A binder for this site has to cover an exposed sheet where aromatic and aliphatic side chains sit among charges of both signs, so it must bury greasy surface without stranding the polar groups next door. The target is the ribosomal processing cysteine protease Prp from Carnobacteriaceae, and the binder is a helical miniprotein of 90 residues. None of these binders has been made or assayed, so every structure and outcome is a prediction.

Target sequence: MIIAKFIENSKGLIYSFEITGHAGYAEAGEDIVCAAVSVLAIETVNSIDKMADHQMFVEEADNDGGYLFAQIKPNLSENQAQVTQILLKHLYLSLQDVATTYPDYVTIETI

Starting binder: SISLEEFFYSPAGAFAFHVAVFLEKRGGDPEEAVEKLREGIEKLSPEELEREMKKLVEEQAKKYGFTEEEVKLLLRQLRMFIRAVKRLRQ

Predicted complex (target, then binder):
């Protein structure tokens, strides 16, 4: 089971996300979903770097089926914060679409 | 000592920021938790720091009613923070 958690601040803005279980393949069909989730998450971090000039704090581990954590930097300019939030929201919506298509493999949570 | 910017860009700062957000949502005071973590980085072994920060998370969760999922997230971040502290002290 892939679990994607989007963590919001007190203003309801996404400031970090955590994805677990995206590197393990236990059943036929899970490898396609794991790849889709991994690419979406990694390319979102890369896009934020390129489009918002914003290198998020990222921590990865491959143990126990995969772990990816990403968090915004402090002291973003208004433009950096706006572009970052748009791209994080895009990731959230994209993963919801994946979860809708593959509900037995992906769960999306907001914390 | 490191600047506030350097601190918050680090793994320690990422963990402190998570705790601060959960406390702020519940009207708590994040400043004590941040200060304790900054002091602990300079004074404690990674094993001691992990033990003290886990105790802090559990105390704040009980006091302010963090959800089970919030506690699990904070403890996962603590493990990642401690791994990063060990790498930096090599």
């Amino acid at each position: 089971m892939i679990i994607a958690k989007f963590i919001e601040n007190s203003k309801g803005l996404i400031y970090s996300f955590e994805i677990t279980g995206h590197a393990g393949y236990a059943e036929a069909g899970e490898d396609i979903v794991c790849a889709a989730v991994s690419v979406l998450a990694i390319e979102t971090v890369n896009s934020i770097d390129k489009m918002a000039d914003h290198q998020m704090f990222v921590e990865e581990a491959d143990n126990d089926g995969g772990y990816l954590f990403a968090q915004i930097k402090p002291n973003l300019s208004e433009n950096q914060a706006q572009v970052t939030q748009i791209l994080l929201k895009h990731l959230y919506l994209s993963l919801q679409d994946v979860a809708t298509t593959y509900p037995d493999y992906v769960t999306i949570e907001t914390i | 000592s490191i600047s506030l910017e350097e601190f918050f860009y680090s793994p320690a700062g990422a963990f402190a920021f998570h705790v601060a957000v959960f406390l702020e949502k519940r009207g708590g005071d994040p400043e004590e938790a941040v200060e304790k973590l900054r002091e602990g980085i300079e004074k404690l072994s990674p094993e001691e720091l992990e033990r003290e920060m886990k105790k802090l998370v559990e105390e704040q969760a009980k006091k302010y009613g963090f959800t089970e999922e919030e506690v699990k997230l904070l403890l996962r971040q603590l493990r990642m923070f401690i791994r990063a502290v060990k790498r930096l002290r090599q």

Trial 1 changes binder Lys25 to Gln in helix 2. The lysine hydrogen bonds to the backbone of target Glu8 and lies against Asn9 and Ser10. The predicted effect on binding, judged against the starting design, is a reduction. The variant cannot be placed reliably, but the shorter glutamine may not reach that backbone.

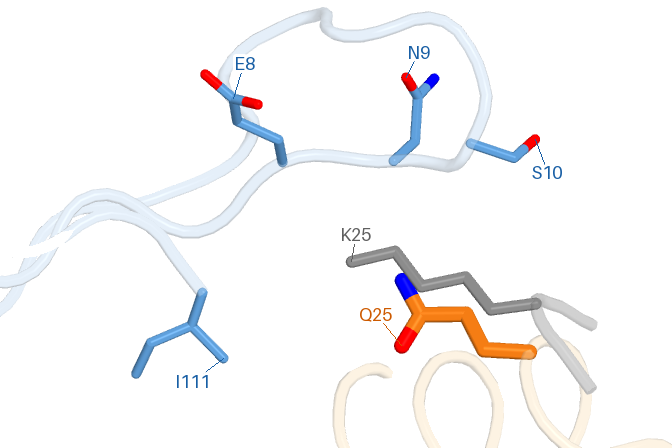
Lys25 to Gln, with the old side chain gray, the new one orange, and target Glu8, Asn9, Ser10 and Ile111 blue. Only one of the repeated predictions is pictured each time, with dashes for its possible hydrogen bonds; a bond that most other predictions lack is treated as absent in the text.

Trial 2 combines Glu5 to Ile in helix 1 with Leu73 to Ile in helix 5. Glu5 has no steady partner, while Leu73 touches target Ile7 and Glu18. With both substitutions, the binder is expected to grip worse. No dependable pose emerges, and neither change can be blamed alone.

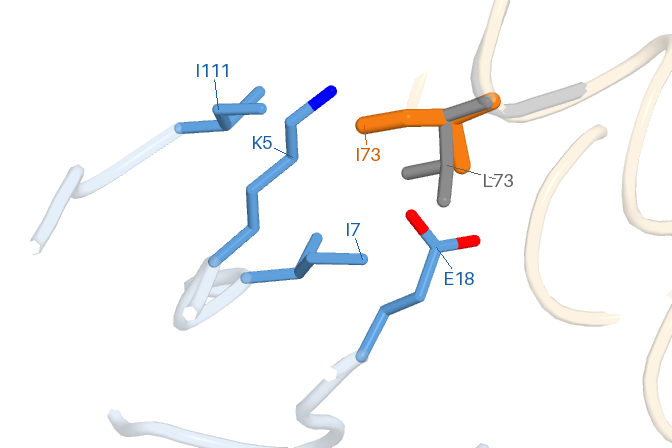
Leu73 to Ile, with target Lys5, Ile7, Glu18 and Ile111.

Trial 3 makes Ala14 to Tyr and His18 to Tyr in helix 2. Ala14 rests on target Phe57, and His18 hydrogen bonds to Tyr15 and Gln71 while touching Tyr15 and Phe69. The pair weakens predicted binding. The new contacts are uncertain, though two larger rings could crowd this face.

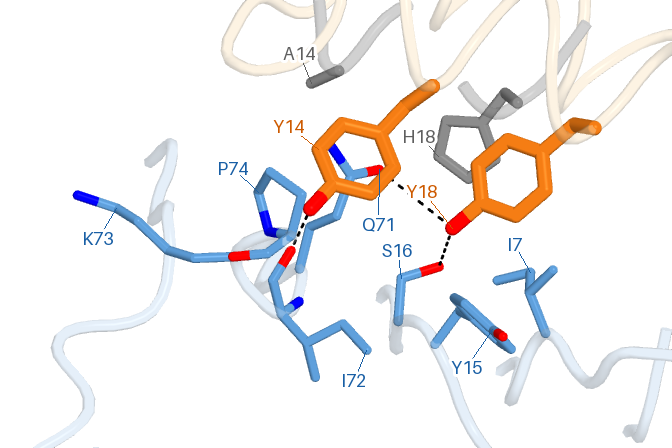
Ala14 to Tyr and His18 to Tyr, near target Tyr15, Gln71 and Lys73.

Trial 4 changes only His18 to Ala, removing the ring that meets target Tyr15, Phe69 and Gln71. The computed effect is a loss of binding. The complex is poorly defined, plausibly because a methyl group replaces neither the packing nor the hydrogen bonds.

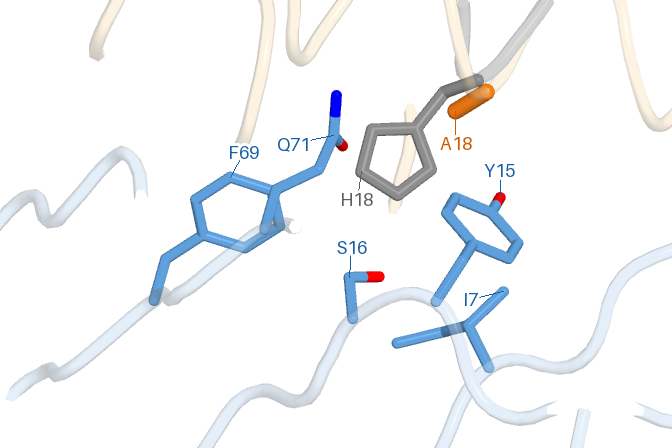
His18 to Ala, overlaid on the earlier pose, with target Tyr15, Phe69 and Gln71.

Trial 5 changes Arg87 to Tyr in helix 5, where the arginine forms a salt bridge with target Glu59. This binder is predicted to hold the target less well. Its position is unresolved, and the missing charge pair is a possible cause.

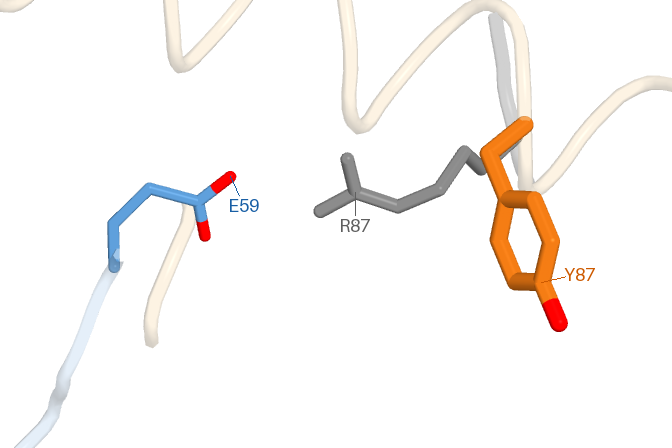
Arg87 to Tyr, overlaid on the earlier pose, with target Glu59.

Trial 6 changes Glu69 to His in helix 5. The glutamate pairs with target Lys5 but also sits near the like charge of Glu109. Histidine here weakens modelled binding. There is no trustworthy pose, but losing the attraction may cost more than easing the repulsion gains.

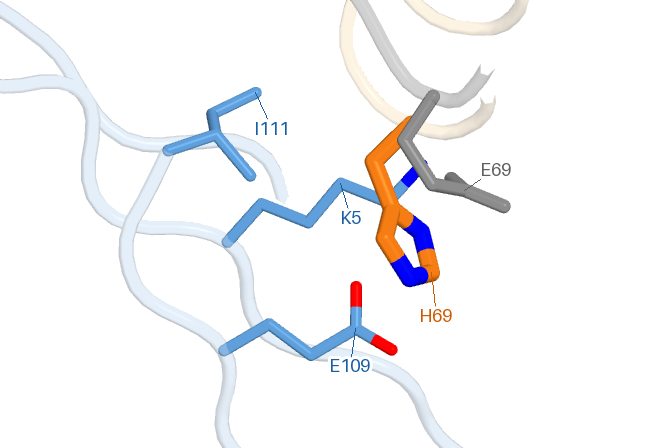
Glu69 to His, with target Lys5, Glu109 and Ile111.

Trial 7 changes Glu24 to Ser in helix 2, at a position that only grazes target Ser10. The expected effect is reduced binding. The variant has no clear placement, and so marginal a contact does not explain the result.

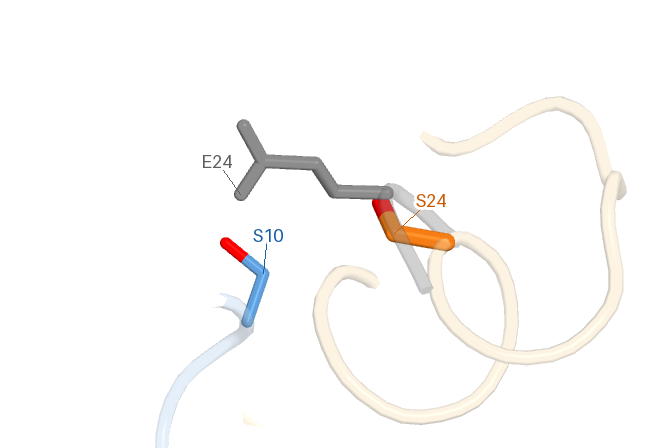
Glu24 to Ser, with target Ser10.

Trial 8 changes Glu69 to Gln, keeping the shape of the partner of target Lys5 but removing its charge. With this substitution, the predicted grip is worse. The amide's contacts cannot be assigned, but the result suggests that shape alone is insufficient.

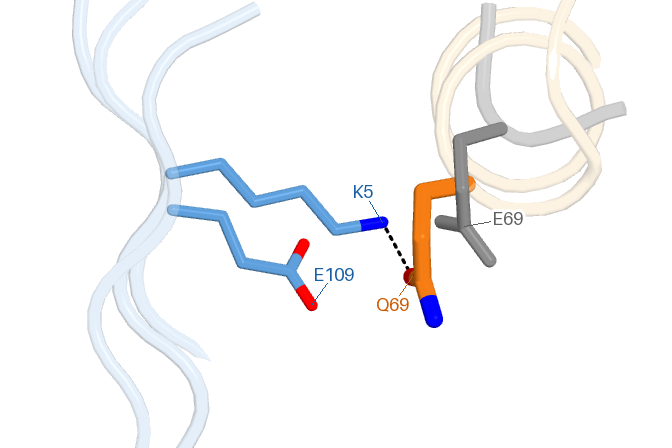
Glu69 to Gln, with target Lys5 and Glu109.

Trial 9 changes Glu69 to Tyr, replacing the acid beside target Lys5 and Glu109 with a ring. This weakens computed binding. The pose is again uncertain, and aromatic bulk apparently does not make up for the salt bridge.

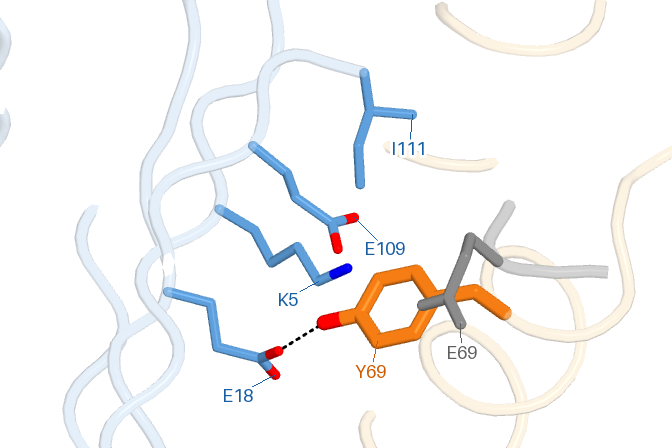
Glu69 to Tyr, with target Lys5, Glu18, Glu109 and Ile111.

Trial 10 changes Glu69 to Ala, cutting back the side chain that reaches target Lys5. The predicted effect is a drop in binding. No settled arrangement appears, and loss of the negative charge remains the simplest reading.

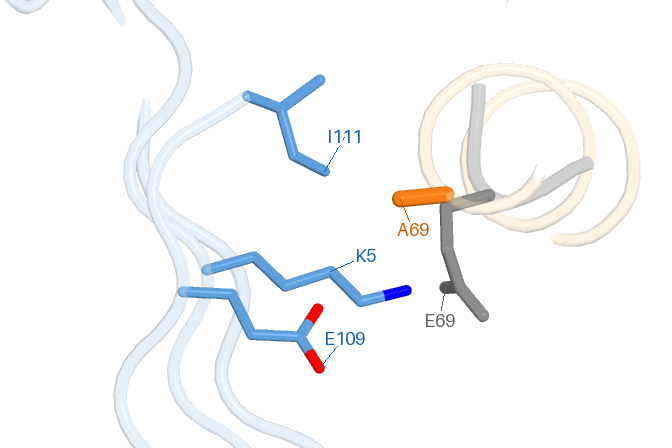
Glu69 to Ala, with target Lys5, Glu109 and Ile111.

Trial 11 changes Arg76 to Lys in helix 5. The arginine pairs with target Glu18, leans on Tyr67 and lies near the positive Lys5. With lysine, the binder is modelled to grip less well. Its contacts are unclear, but since the charge is retained, arginine's reach or flat guanidinium group may matter.

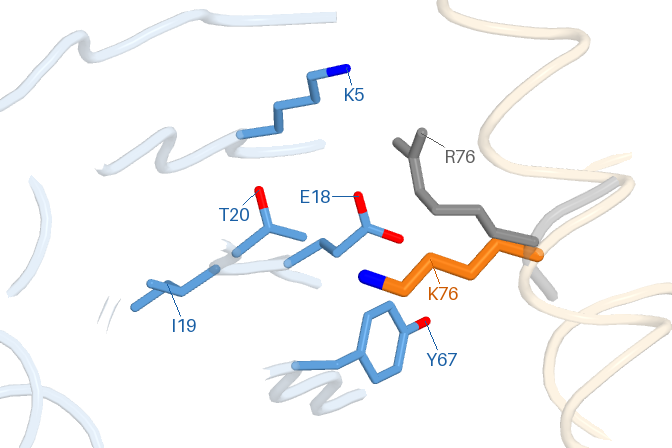
Arg76 to Lys, overlaid on the earlier pose, with target Lys5, Glu18 and Tyr67.

Trial 12 combines Phe22 to Ala in helix 2 with Arg83 to Met in helix 5. Phe22 only brushes target Ile7, Tyr15 and Ile111, and Arg83 just reaches Ala61. Together the substitutions weaken predicted binding, so the starting sequence remains the best design so far. No reliable complex results, and these light contacts do not reveal which change matters.

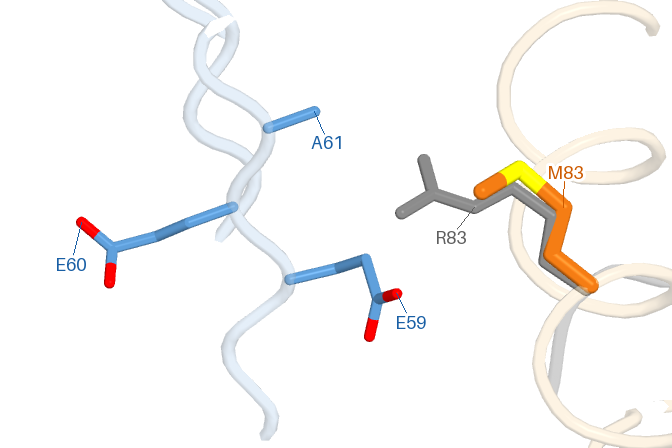
Arg83 to Met, overlaid on the earlier pose, with target Glu59, Glu60 and Ala61.

Trial 13 changes Gln77 to Arg in helix 5. The glutamine hydrogen bonds to target Glu18 and Tyr67 and touches Phe69. The predicted effect on binding is an improvement, and the substitution is carried forward. Arg77 keeps the Tyr67 and Phe69 contacts and trades the Glu18 bond for a salt bridge with Glu59. Elsewhere, binder Ala14 now meets target Phe69, and binder Phe22 meets target Ile7. The longer, charged side chain probably helps by reaching an acid while still covering the aromatic patch.

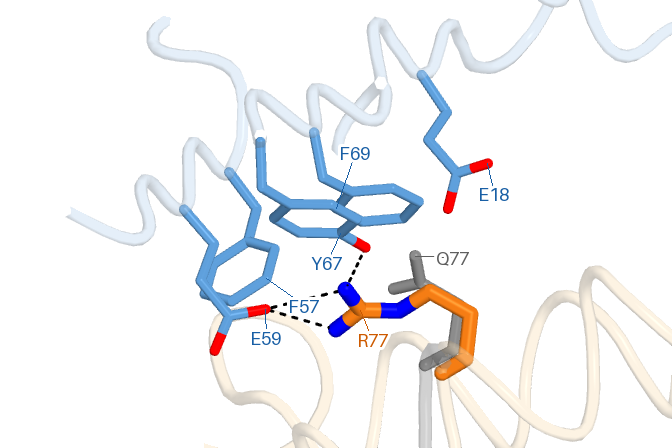
Gln77 to Arg, with target Glu18, Glu59, Tyr67 and Phe69.

Trial 14 changes Phe17 to Arg in helix 2, where the ring lies against target Tyr15 and Gln71. With it, the binder is predicted to grip far better than the best design so far, and Arg17 is kept. The arginine retains both contacts and adds a hydrogen bond to the backbone of target Ile72. Binder His18 gains contact with target Ile7 but loses its bond to Gln71. The likely advantage is that arginine packs along its length and also donates a hydrogen bond, which a phenyl ring cannot do.

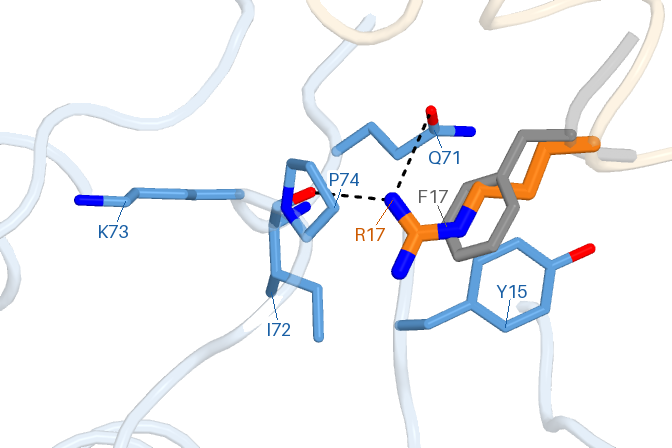
Phe17 to Arg, with target Tyr15, Gln71 and Ile72.

Trial 15 makes Leu73 to Phe and Met80 to His in helix 5. At this stage Leu73 touches target Ile7, while Met80 touches Glu59, Ala61 and Tyr67. The pair strengthens computed binding, and both are carried forward. Phe73 spans target Ile7, Glu18, Phe69 and Ile111, and His80 keeps Glu59 and Tyr67.

Elsewhere, binder Glu5 gains a salt bridge with target Lys73, His18 a hydrogen bond to target Ser16, and Glu24 a contact with target Ser10. Binder Arg17 stops packing against target Gln71, and Phe22 leaves target Ile111. Broader coverage by the phenyl ring is a plausible explanation, but neither substitution is tested alone.

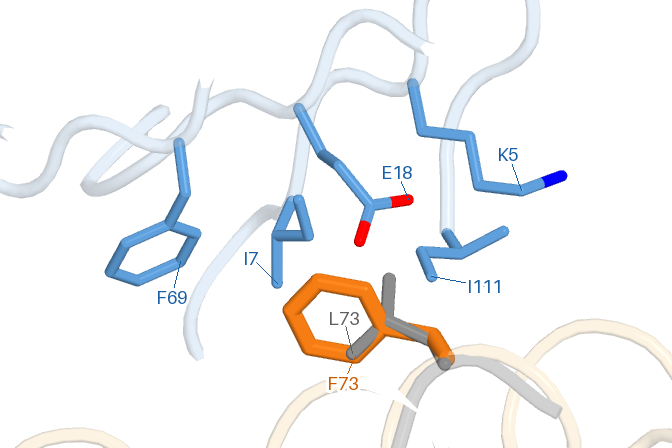
Leu73 to Phe, with target Ile7, Glu18, Phe69 and Ile111.

Trial 16 changes His18 to Ser. The histidine now sits against target Ile7, Tyr15 and Phe69 and hydrogen bonds to Ser16. The predicted effect, judged against the best design so far, is a reduction in binding. Ser18 bonds to target Gln71, and binder Arg17 regains its packing there. However, the hydrogen bonds from the binder's Phe8 backbone to target Gln71 and from Tyr9 to the target's Gln55 backbone disappear, as does the packing of binder Arg76 against target Glu18. Like alanine, serine is probably too small to fill the space.

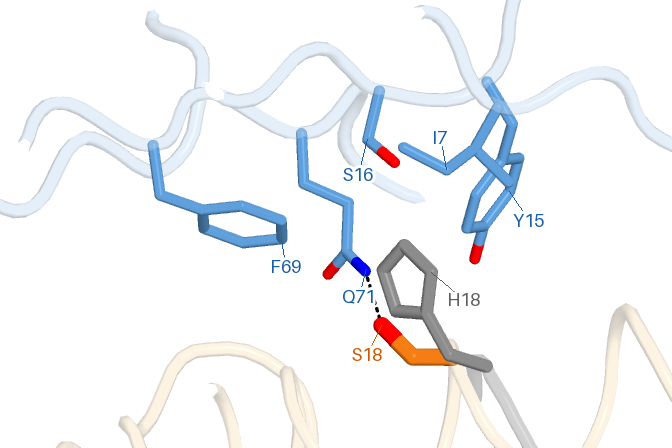
His18 to Ser, with target Ile7, Tyr15, Ser16, Phe69 and Gln71.

Trial 17 changes Glu69 to Lys, reversing the charge that pairs with target Lys5 near Glu109. With lysine, the binder is expected to grip worse, and the substitution is dropped. Lys69 does form a salt bridge with target Glu109, and binder Arg76 gains contact with target Tyr67, but binder Arg17 loses a hydrogen bond to target Gln71. Taken with the other substitutions here, this suggests that Lys5 is the more valuable partner.

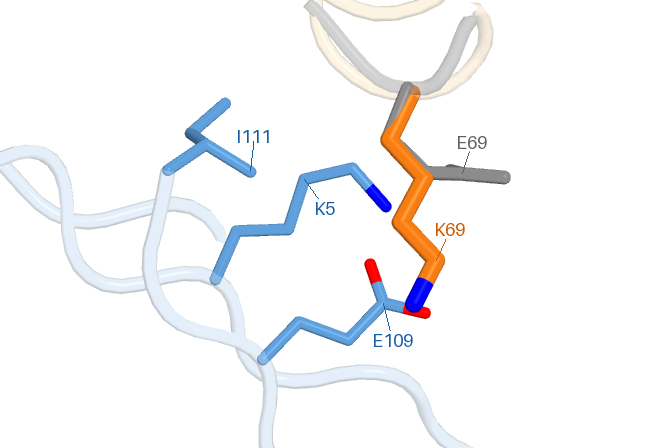
Glu69 to Lys, with target Lys5, Glu109 and Ile111.

The best design overall comes from trial 15 and carries Phe17 to Arg, Leu73 to Phe, Gln77 to Arg and Met80 to His. It is predicted to bind far better than the start, with a well-defined modelled interface.

Final binder: SISLEEFFYSPAGAFARHVAVFLEKRGGDPEEAVEKLREGIEKLSPEELEREMKKLVEEQAKKYGFTEEEVKFLLRRLRHFIRAVKRLRQ

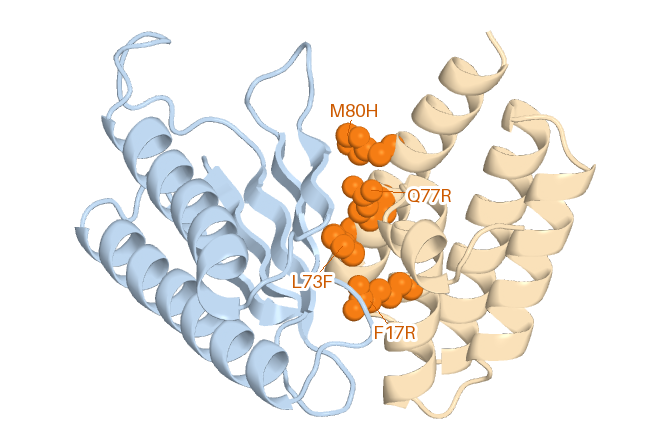
The final complex, with the target pale blue, the binder pale orange and the substituted side chains as orange spheres.

For this target, the predictions favor side chains that pack and make polar contacts at once. On binder helix 2, that means Arg17 lying on target Tyr15 and reaching the Ile72 backbone, His18 fitting among Ile7, Tyr15 and Phe69, and Lys25 reaching the Glu8 backbone. On helix 5, they favor an acid at 69 for target Lys5 and arginines at 76 and 77 for target Glu18 and Glu59, along with Phe73 and His80 as a pair. Binder Phe8, Tyr9 and Pro11 cover the region around target Phe57 and Pro74, though no trial probes them.

The predictions argue against shrinking binder His18, placing tyrosines at both 14 and 18, shortening Lys25 or Arg76, and neutralizing or reversing Glu69, even with a like charge nearby. They also advise care at the edges, since replacing Glu24 or Arg87 lowers the computed binding of the starting design.